# Editing a minibinder against a putative pre-16S rRNA nuclease

The target is a putative pre-16S rRNA nuclease from Planctomycetota: MTGRQAARWLAIDPGDKRIGVAAGSMPEGLAGPVDVVDAKPFDKAVARIIQLAAEYGAQGIVVGWPLNMDDTEGPQALDARKLAQTIAWACDLDVRLWDERLSSFTADQALKGTLTRQKRRARQDALAAAAILQDFFARNGAATAERIAKPR

The starting design is a minibinder of 93 residues: MDEEKKKLIEKIIKEMERLLKLLYRIENSKNFNPKDSRRAFIIFEAYQLLYFVFEFLKEEEKSDDDIIYYAYAIVMLRNFEKVLEKMLKELEQ

Folding the sequences together gives this model.
Amino acid sequence: MTGRQAARWLAIDPGDKRIGVAAGSMPEGLAGPVDVVDAKPFDKAVARIIQLAAEYGAQGIVVGWPLNMDDTEGPQALDARKLAQTIAWACDLDVRLWDERLSSFTADQALKGTLTRQKRRARQDALAAAAILQDFFARNGAATAERIAKPR
Amino acid sequence: MDEEKKKLIEKIIKEMERLLKLLYRIENSKNFNPKDSRRAFIIFEAYQLLYFVFEFLKEEEKSDDDIIYYAYAIVMLRNFEKVLEKMLKELEQ
């Protein structure tokens, strides 16, 4: 019997100028970068994300959620929530928020030196989205992540 | 370009070559069926990753680029290699 859980997911890493997009599938747990979307105007960004989800056959979308270190939502986390809510309202897909603060599954294995916050380039945005999705798969995000309620 | 980034780039290129060789072997296997939609999608995703990493490496880099993105690329390439190695083993049985 096939499960009804979403097997294909899109992930987005929202930013002020650009939104990184990745896609992946279960049960393989593979995630890879797909594209970068202009963040403005907002309505076109939402439409493009939904279009990409359809193109990749995604049944769910994971939105990166940059919480403050004290677990509160700062301006960027609130913007991410607003984006996720808007997407969930505009389509039938399963939309989730995913805490990206500790999403660094590769840091211990490949990274050397000091991580610093840097201005990201377009391709880096998509790689960041893929890292979010990989962490989501690794930590069973489809069962554990906060699901965005659809408005009625 | 610092020596750490240069080493990571060289590793990325090596992993891309390995992934390409796996794809070649899979697509030329006698038992490979291009209508197997699940395997075909994984292969499509692997080619998309290769294209994206190639374009990522072509972008002009500033000295302040965070090396974590090079690490992400390496991990993603290796994850695909594991899956494709398993697929190849299944096709050769």

The site combines target strand residues such as L30 and P33 with a helical surface carrying F105, L127 and A131. Around them lie the target's charged E28, R121 and R123. The binder meets this surface with its second and third helices and the loop between them.

Every structure and outcome here comes from a prediction model, and nothing has been measured in the lab. Each round edits the best design so far, called the parent, and is judged against it. Target residues are labelled as such; all others belong to the binder.

## Round 1: F80Q

F80Q scores far below the parent and is dropped. F80, in helix 3, rests against target L30, whereas the glutamine variant cannot be placed with confidence. A large hydrophobic ring probably suits that leucine better than a polar amide does.

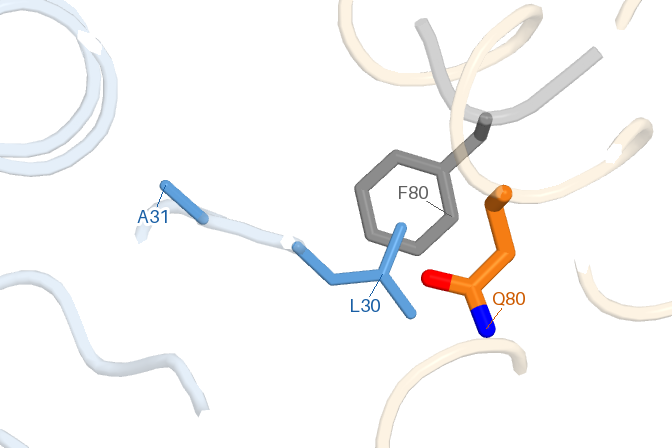
F80Q near target L30 and A31, with the old side chain in gray, the new one in orange and target residues in blue. Only one of the repeated predictions is pictured each time, with dashes for its possible hydrogen bonds; the text goes by what most predictions agree on, which may be fewer bonds.

## Round 2: F44L + F52E

With F44L + F52E, computed binding goes down, so the parent stays. In helix 2, F44 only grazes target Y56, and leucine finds no lasting partner. F52 lies against target P33, R123, A126 and L127. Glutamate keeps the proline contact and forms a salt bridge with the arginine, but gives up the other two. That lost hydrophobic cover is a plausible cause, though the edits are not tested separately.

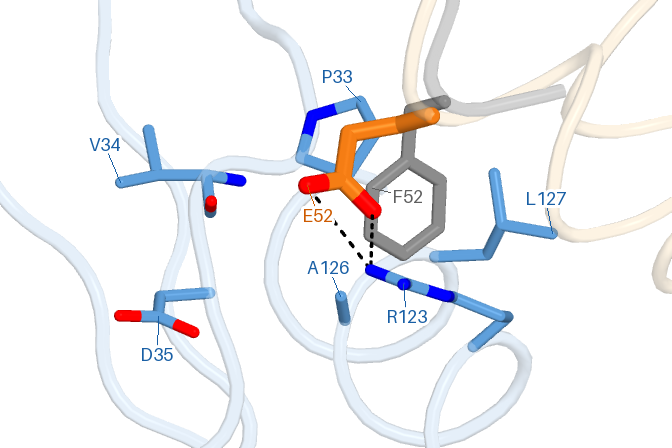
F52E among target P33, R123, A126 and L127.

## Round 3: V75S

V75S is predicted to be advantageous and is carried forward. The valine in helix 3 leans on target F105, while serine makes a hydrogen bond to target Q134 instead. A small hydroxyl with a polar partner appears to be worth more here than the hydrophobic contact it replaces.

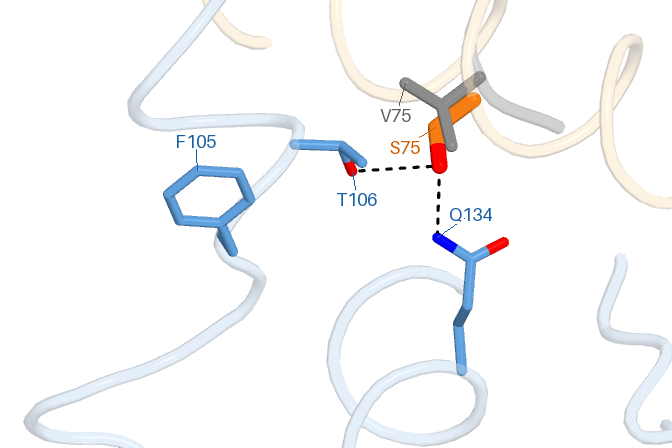
V75S with target F105, T106 and Q134.

## Round 4: D66A + Y69G

The predicted effect of D66A + Y69G is strongly negative, and neither is kept. Position 66 only brushes target Q124, before and after. Y69 sits against target Q124 and L127, which glycine hardly reaches. Removing the ring probably leaves a gap, and glycine may also loosen helix 3, although D66A could share the blame.

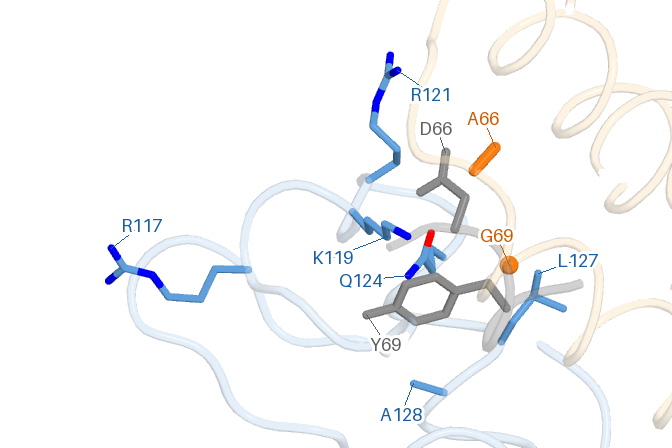
D66A + Y69G near target R121, Q124 and L127.

## Round 5: L49Q

L49Q sends computed binding sharply down and is discarded. L49, in helix 2, contacts target P33; glutamine touches both target G32 and P33. Helix 3 changes partners too: M76 moves from target A130 to P33, and N79 trades its hydrogen bond with target Q134 for one to the backbone of target G29. Burying an amide at a nonpolar spot may be costly and may disturb how the binder sits.

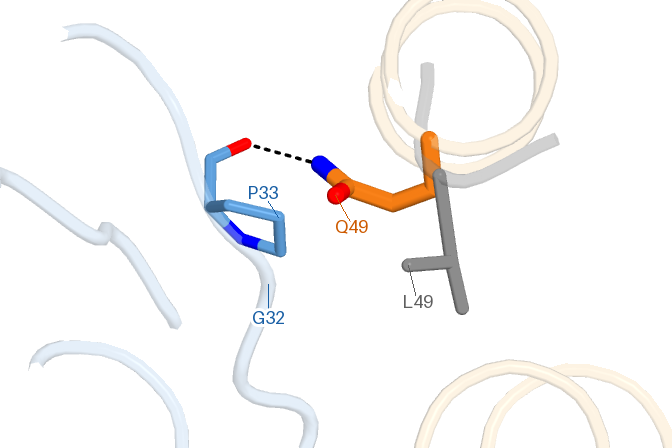
L49Q beside target G32 and P33.

## Round 6: D65W

D65W scores below the parent, so the aspartate stays. D65, early in helix 3, skims target Q118. Tryptophan settles against target R121 and Q124, but the loop residue E59 loses its packing and salt bridge with that arginine. The bulky ring seems to displace a charge pair worth more than its own contacts.

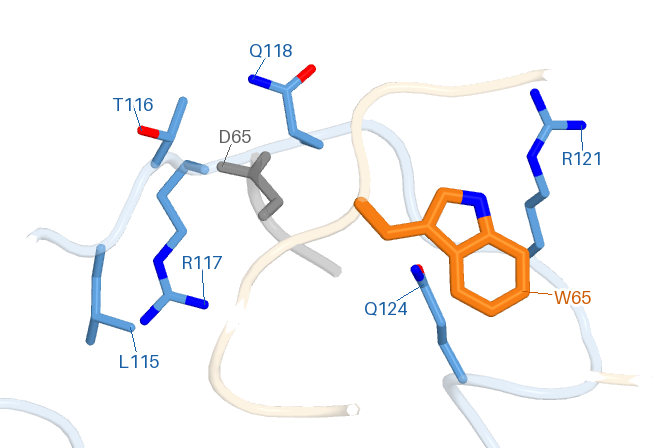
D65W with target Q118, R121 and Q124.

## Round 7: Y70I

Y70I is predicted to be tolerated, scoring about level with the parent, and is not adopted. Neither side chain at this helix 3 position holds a contact with the target, which may explain the indifference. Y72 loses its contact with target L127 at no evident cost.

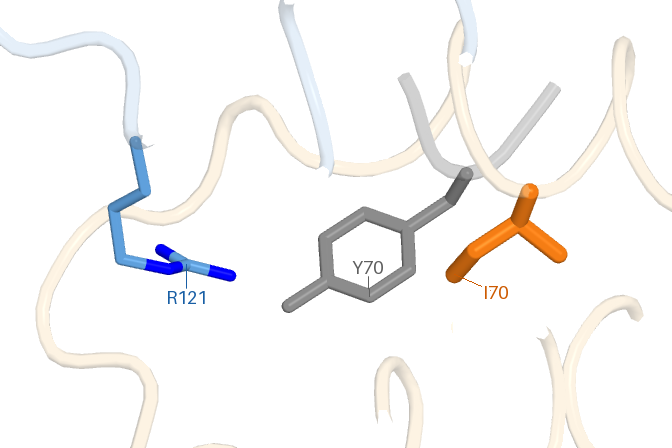
Y70I shown with target R121.

## Round 8: R38L + E59D

R38L + E59D is predicted to be damaging and is left behind. Leucine removes the salt bridge from R38, in helix 2, to target E28. In the loop, E59 pairs with target R121 and R123, while the shorter aspartate reaches only the first. Each edit removes a charge pair, so either or both could be responsible.

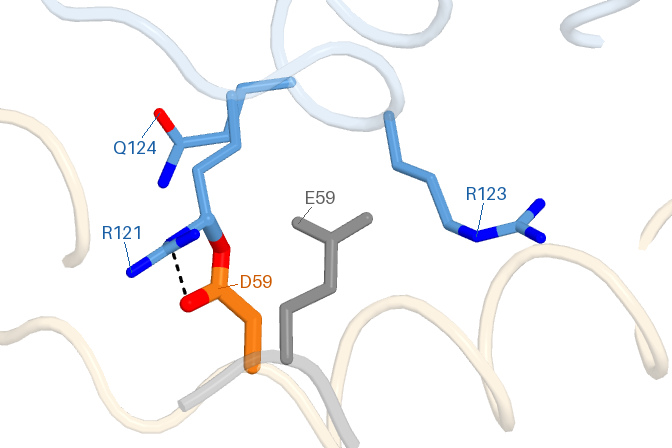
E59D near target R121, R123 and Q124.

## Round 9: Q48R

Computed binding goes up with Q48R, which joins V75S in the parent. Q48, in helix 2, hydrogen-bonds to target Y56, whereas arginine makes only glancing contact with target A23, P33, V34 and Y56. Meanwhile F41 and E45 come to rest against that tyrosine. The benefit may therefore come through these neighbours more than from the arginine's own contacts.

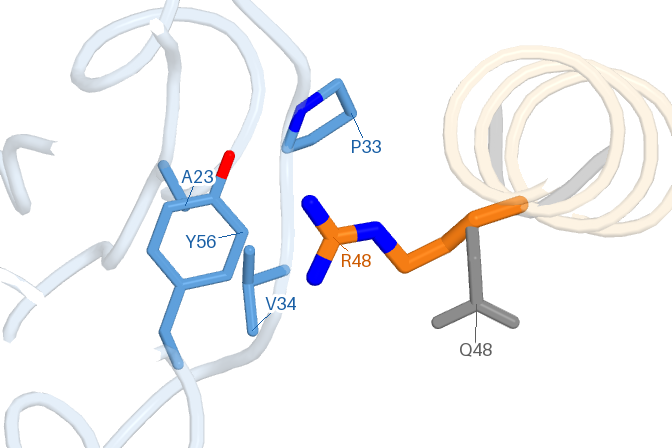
Q48R among target A23, P33, V34 and Y56.

## Round 10: Y72Q + A73S

Y72Q + A73S scores above the parent, and both helix 3 edits are kept. Y72 covers target F105, L127, A128 and A131. Glutamine retains target F105 and A131 and adds a hydrogen bond to target Q134. S73 lightly touches target L127, where alanine had no stable contact.

Nearby, E61 and D66 engage target R121, while E59 stops packing against it and D65 lets go of target R121 and Q124. Another polar partner for target Q134 is an appealing explanation, but neither edit can be credited alone.

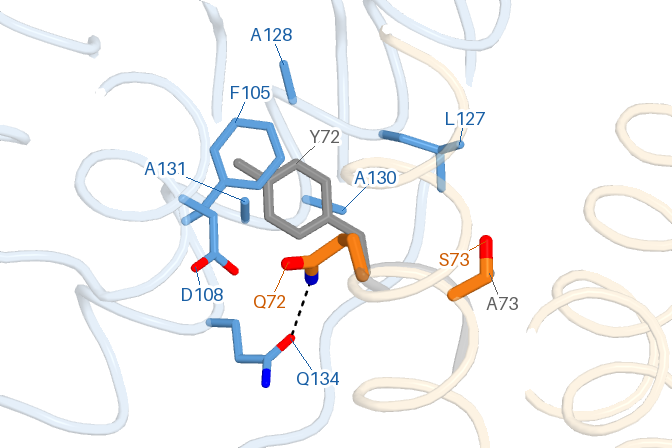
Y72Q + A73S with target F105, L127, A131 and Q134.

## Round 11: F52W

F52W has a negative predicted effect, and phenylalanine stays. Tryptophan extends to target V34 and D35 and hydrogen-bonds to the valine's backbone, but leaves target L127. Reaching more residues does not ensure a better fit, and the larger ring may sit less comfortably between the target's strand and helix.

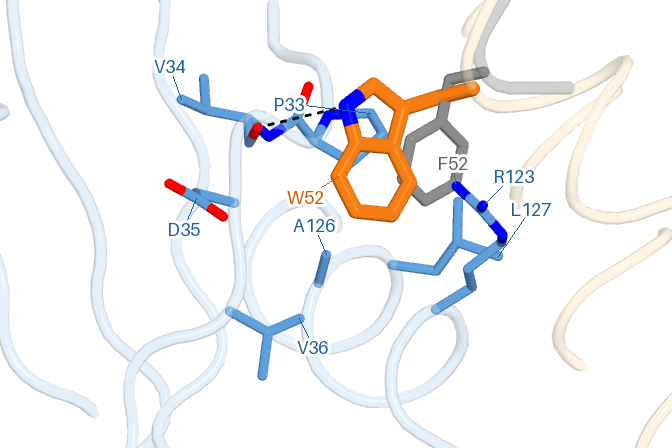
F52W among target P33, V34, D35, R123 and L127.

## Round 12: E45I + F52W

E45I + F52W leaves computed binding about unchanged, and the parent stands. E45, in helix 2, lies against target Y56 and hydrogen-bonds to it; isoleucine merely brushes target A23, G24 and L30. W52 now keeps target L127, extends along target V34 to V36 and bonds to the backbone of target R123. S37 and F41 gain contacts, while Q72 loses its bond to target Q134. Compared with round 11, E45I appears to offset the tryptophan's cost, perhaps by letting helix 2 settle differently.

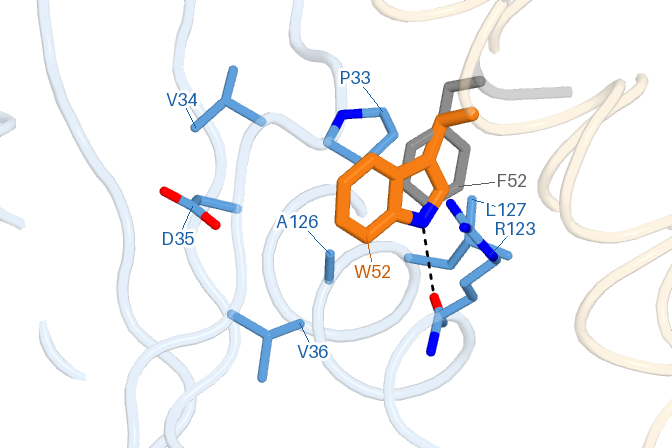
F52W with target P33, V36, R123 and L127.

## Round 13: E27I

E27I scores below the parent and is set aside. This helix 1 position has no persistent target contact with either side chain. Q72 shifts its hydrogen bond from target Q134 to the backbone of target L127, and E61 stops packing against target R121. The contacts do not explain how the edit would cause this.

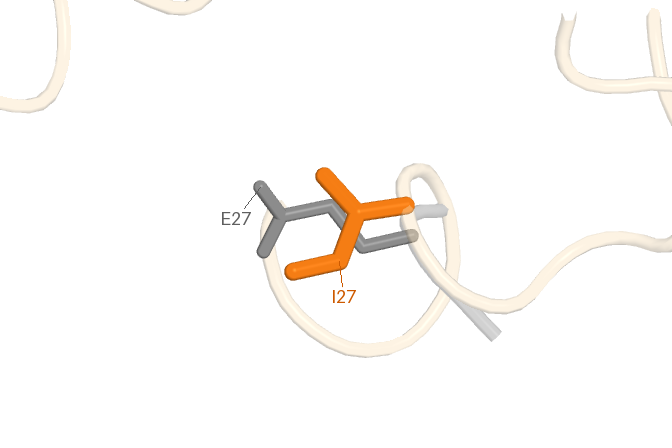
E27I, with no target residue close enough to draw.

## Round 14: F52W + I67K

Computed binding falls with F52W + I67K, so neither is retained. W52 bonds to the backbone of target P33 and V34 but leaves target L127, and L49 loses target P33. In helix 3, I67 rests on target K112; lysine does not, and E4 loses its salt bridge to the same residue. Repulsion between the lysines is plausible, but F52W alone already scores below the parent.

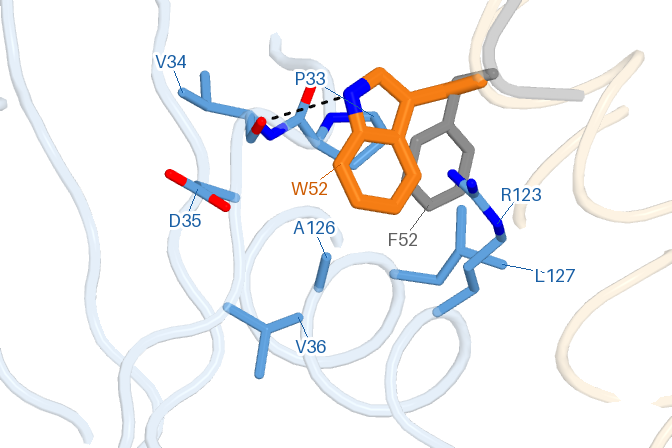
F52W beside target P33, V34, D35 and A126.

## Round 15: E45I + F80Q

The predicted effect of E45I + F80Q is negative, and the parent is unchanged. I45 nestles against target A23, L30 and Y56 but cannot make glutamate's hydrogen bond. Q80 still touches target L30, with less hydrophobic surface to offer. S37 and F41 gain contacts, while E4, F52 and F56 each lose ground. Round 1 makes F80Q the likelier culprit, though that was in an earlier parent.

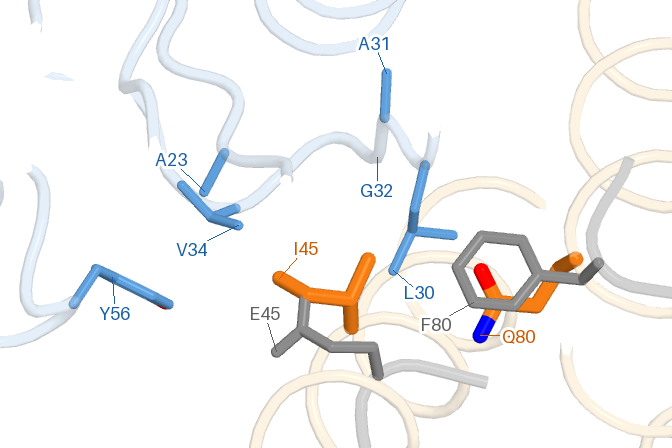
E45I + F80Q near target A23, L30 and Y56.

## Round 16: S63P

S63P is predicted to be severely damaging and is rejected. The loop serine only grazes target R121 and Q124, and proline loses even that. E61 gives up its backbone hydrogen bond and packing with target R121, and F56 loses target Q124, although Y69 gains packing with target R120. Proline restricts the backbone and probably distorts the loop that presents E61.

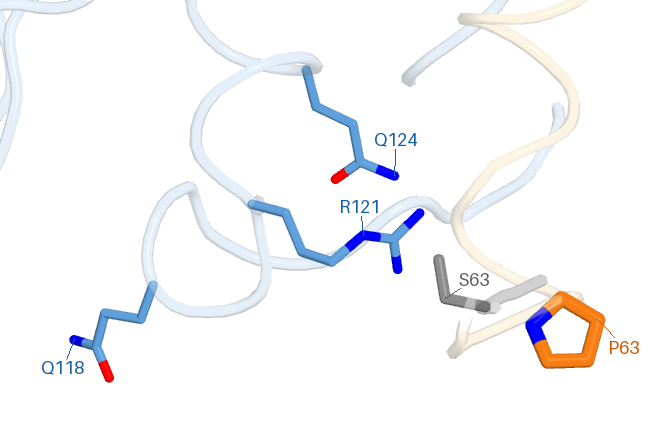
S63P with target Q118, R121 and Q124.

## Round 17: F56L

F56L scores below the parent and is not kept. Late in helix 2, F56 spans target R123, Q124 and L127. Leucine no longer reaches the glutamine, while M76 picks up a contact with target L127. The broad ring seems to cover this stretch of helix better than a smaller hydrophobic side chain.

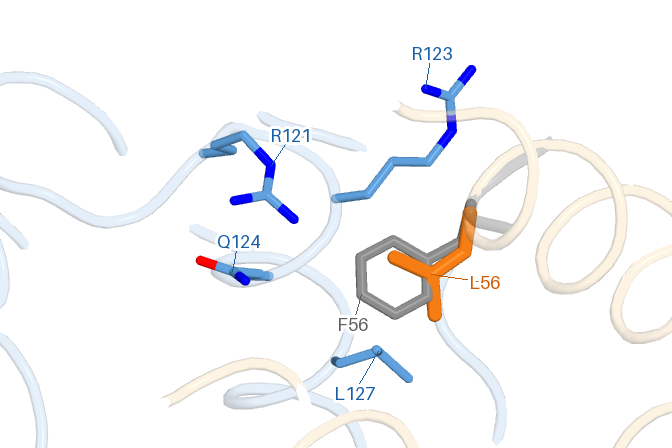
F56L beside target R123, Q124 and L127.

## The final design

The best design comes from round 10, carries Q48R + Y72Q + A73S + V75S, and scores far above the start, with a confidently predicted interface.

Its sequence is: MDEEKKKLIEKIIKEMERLLKLLYRIENSKNFNPKDSRRAFIIFEAYRLLYFVFEFLKEEEKSDDDIIYYAQSISMLRNFEKVLEKMLKELEQ

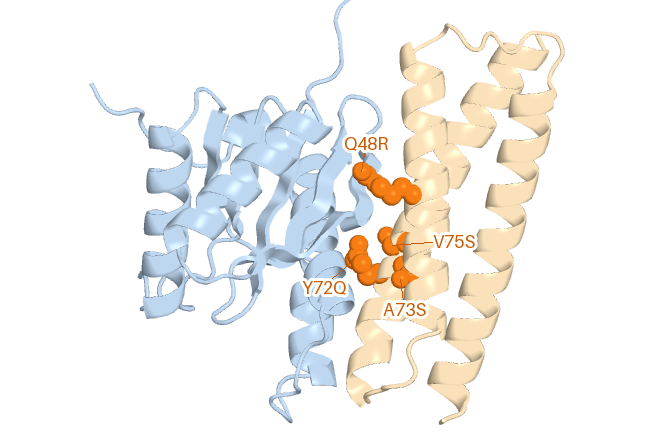
The final complex, with the target in pale blue, the binder in pale orange and side chains that differ from the start as orange spheres.

## What this target wants from a binder

The predictions favor a hydrophobic core to the interface: L49 on target P33, F80 on target L30, and aromatic rings at 52, 56 and 69 around target L127. Glutamine at 49 or 80 and leucine at 56 are disfavored. At 52, no variant with glutamate or tryptophan improves on phenylalanine.

Near target Q134, they favor modestly sized polar side chains that can hydrogen-bond: S75, and Q72 as tested together with S73. Near target Y56, they favor arginine at 48, with F41 and E45 lying against the tyrosine.

Around that core, they favor keeping complementary charges: R38 for target E28, E59 for target R121 and R123, and D66 for target R121, though the evidence comes largely from paired edits.

Avoid proline at 63, tryptophan at 65 and stripping back the side chains at 66 and 69 together. A position with little direct contact is not necessarily free to change: isoleucine is predicted to be tolerated at 70 but damaging at 27.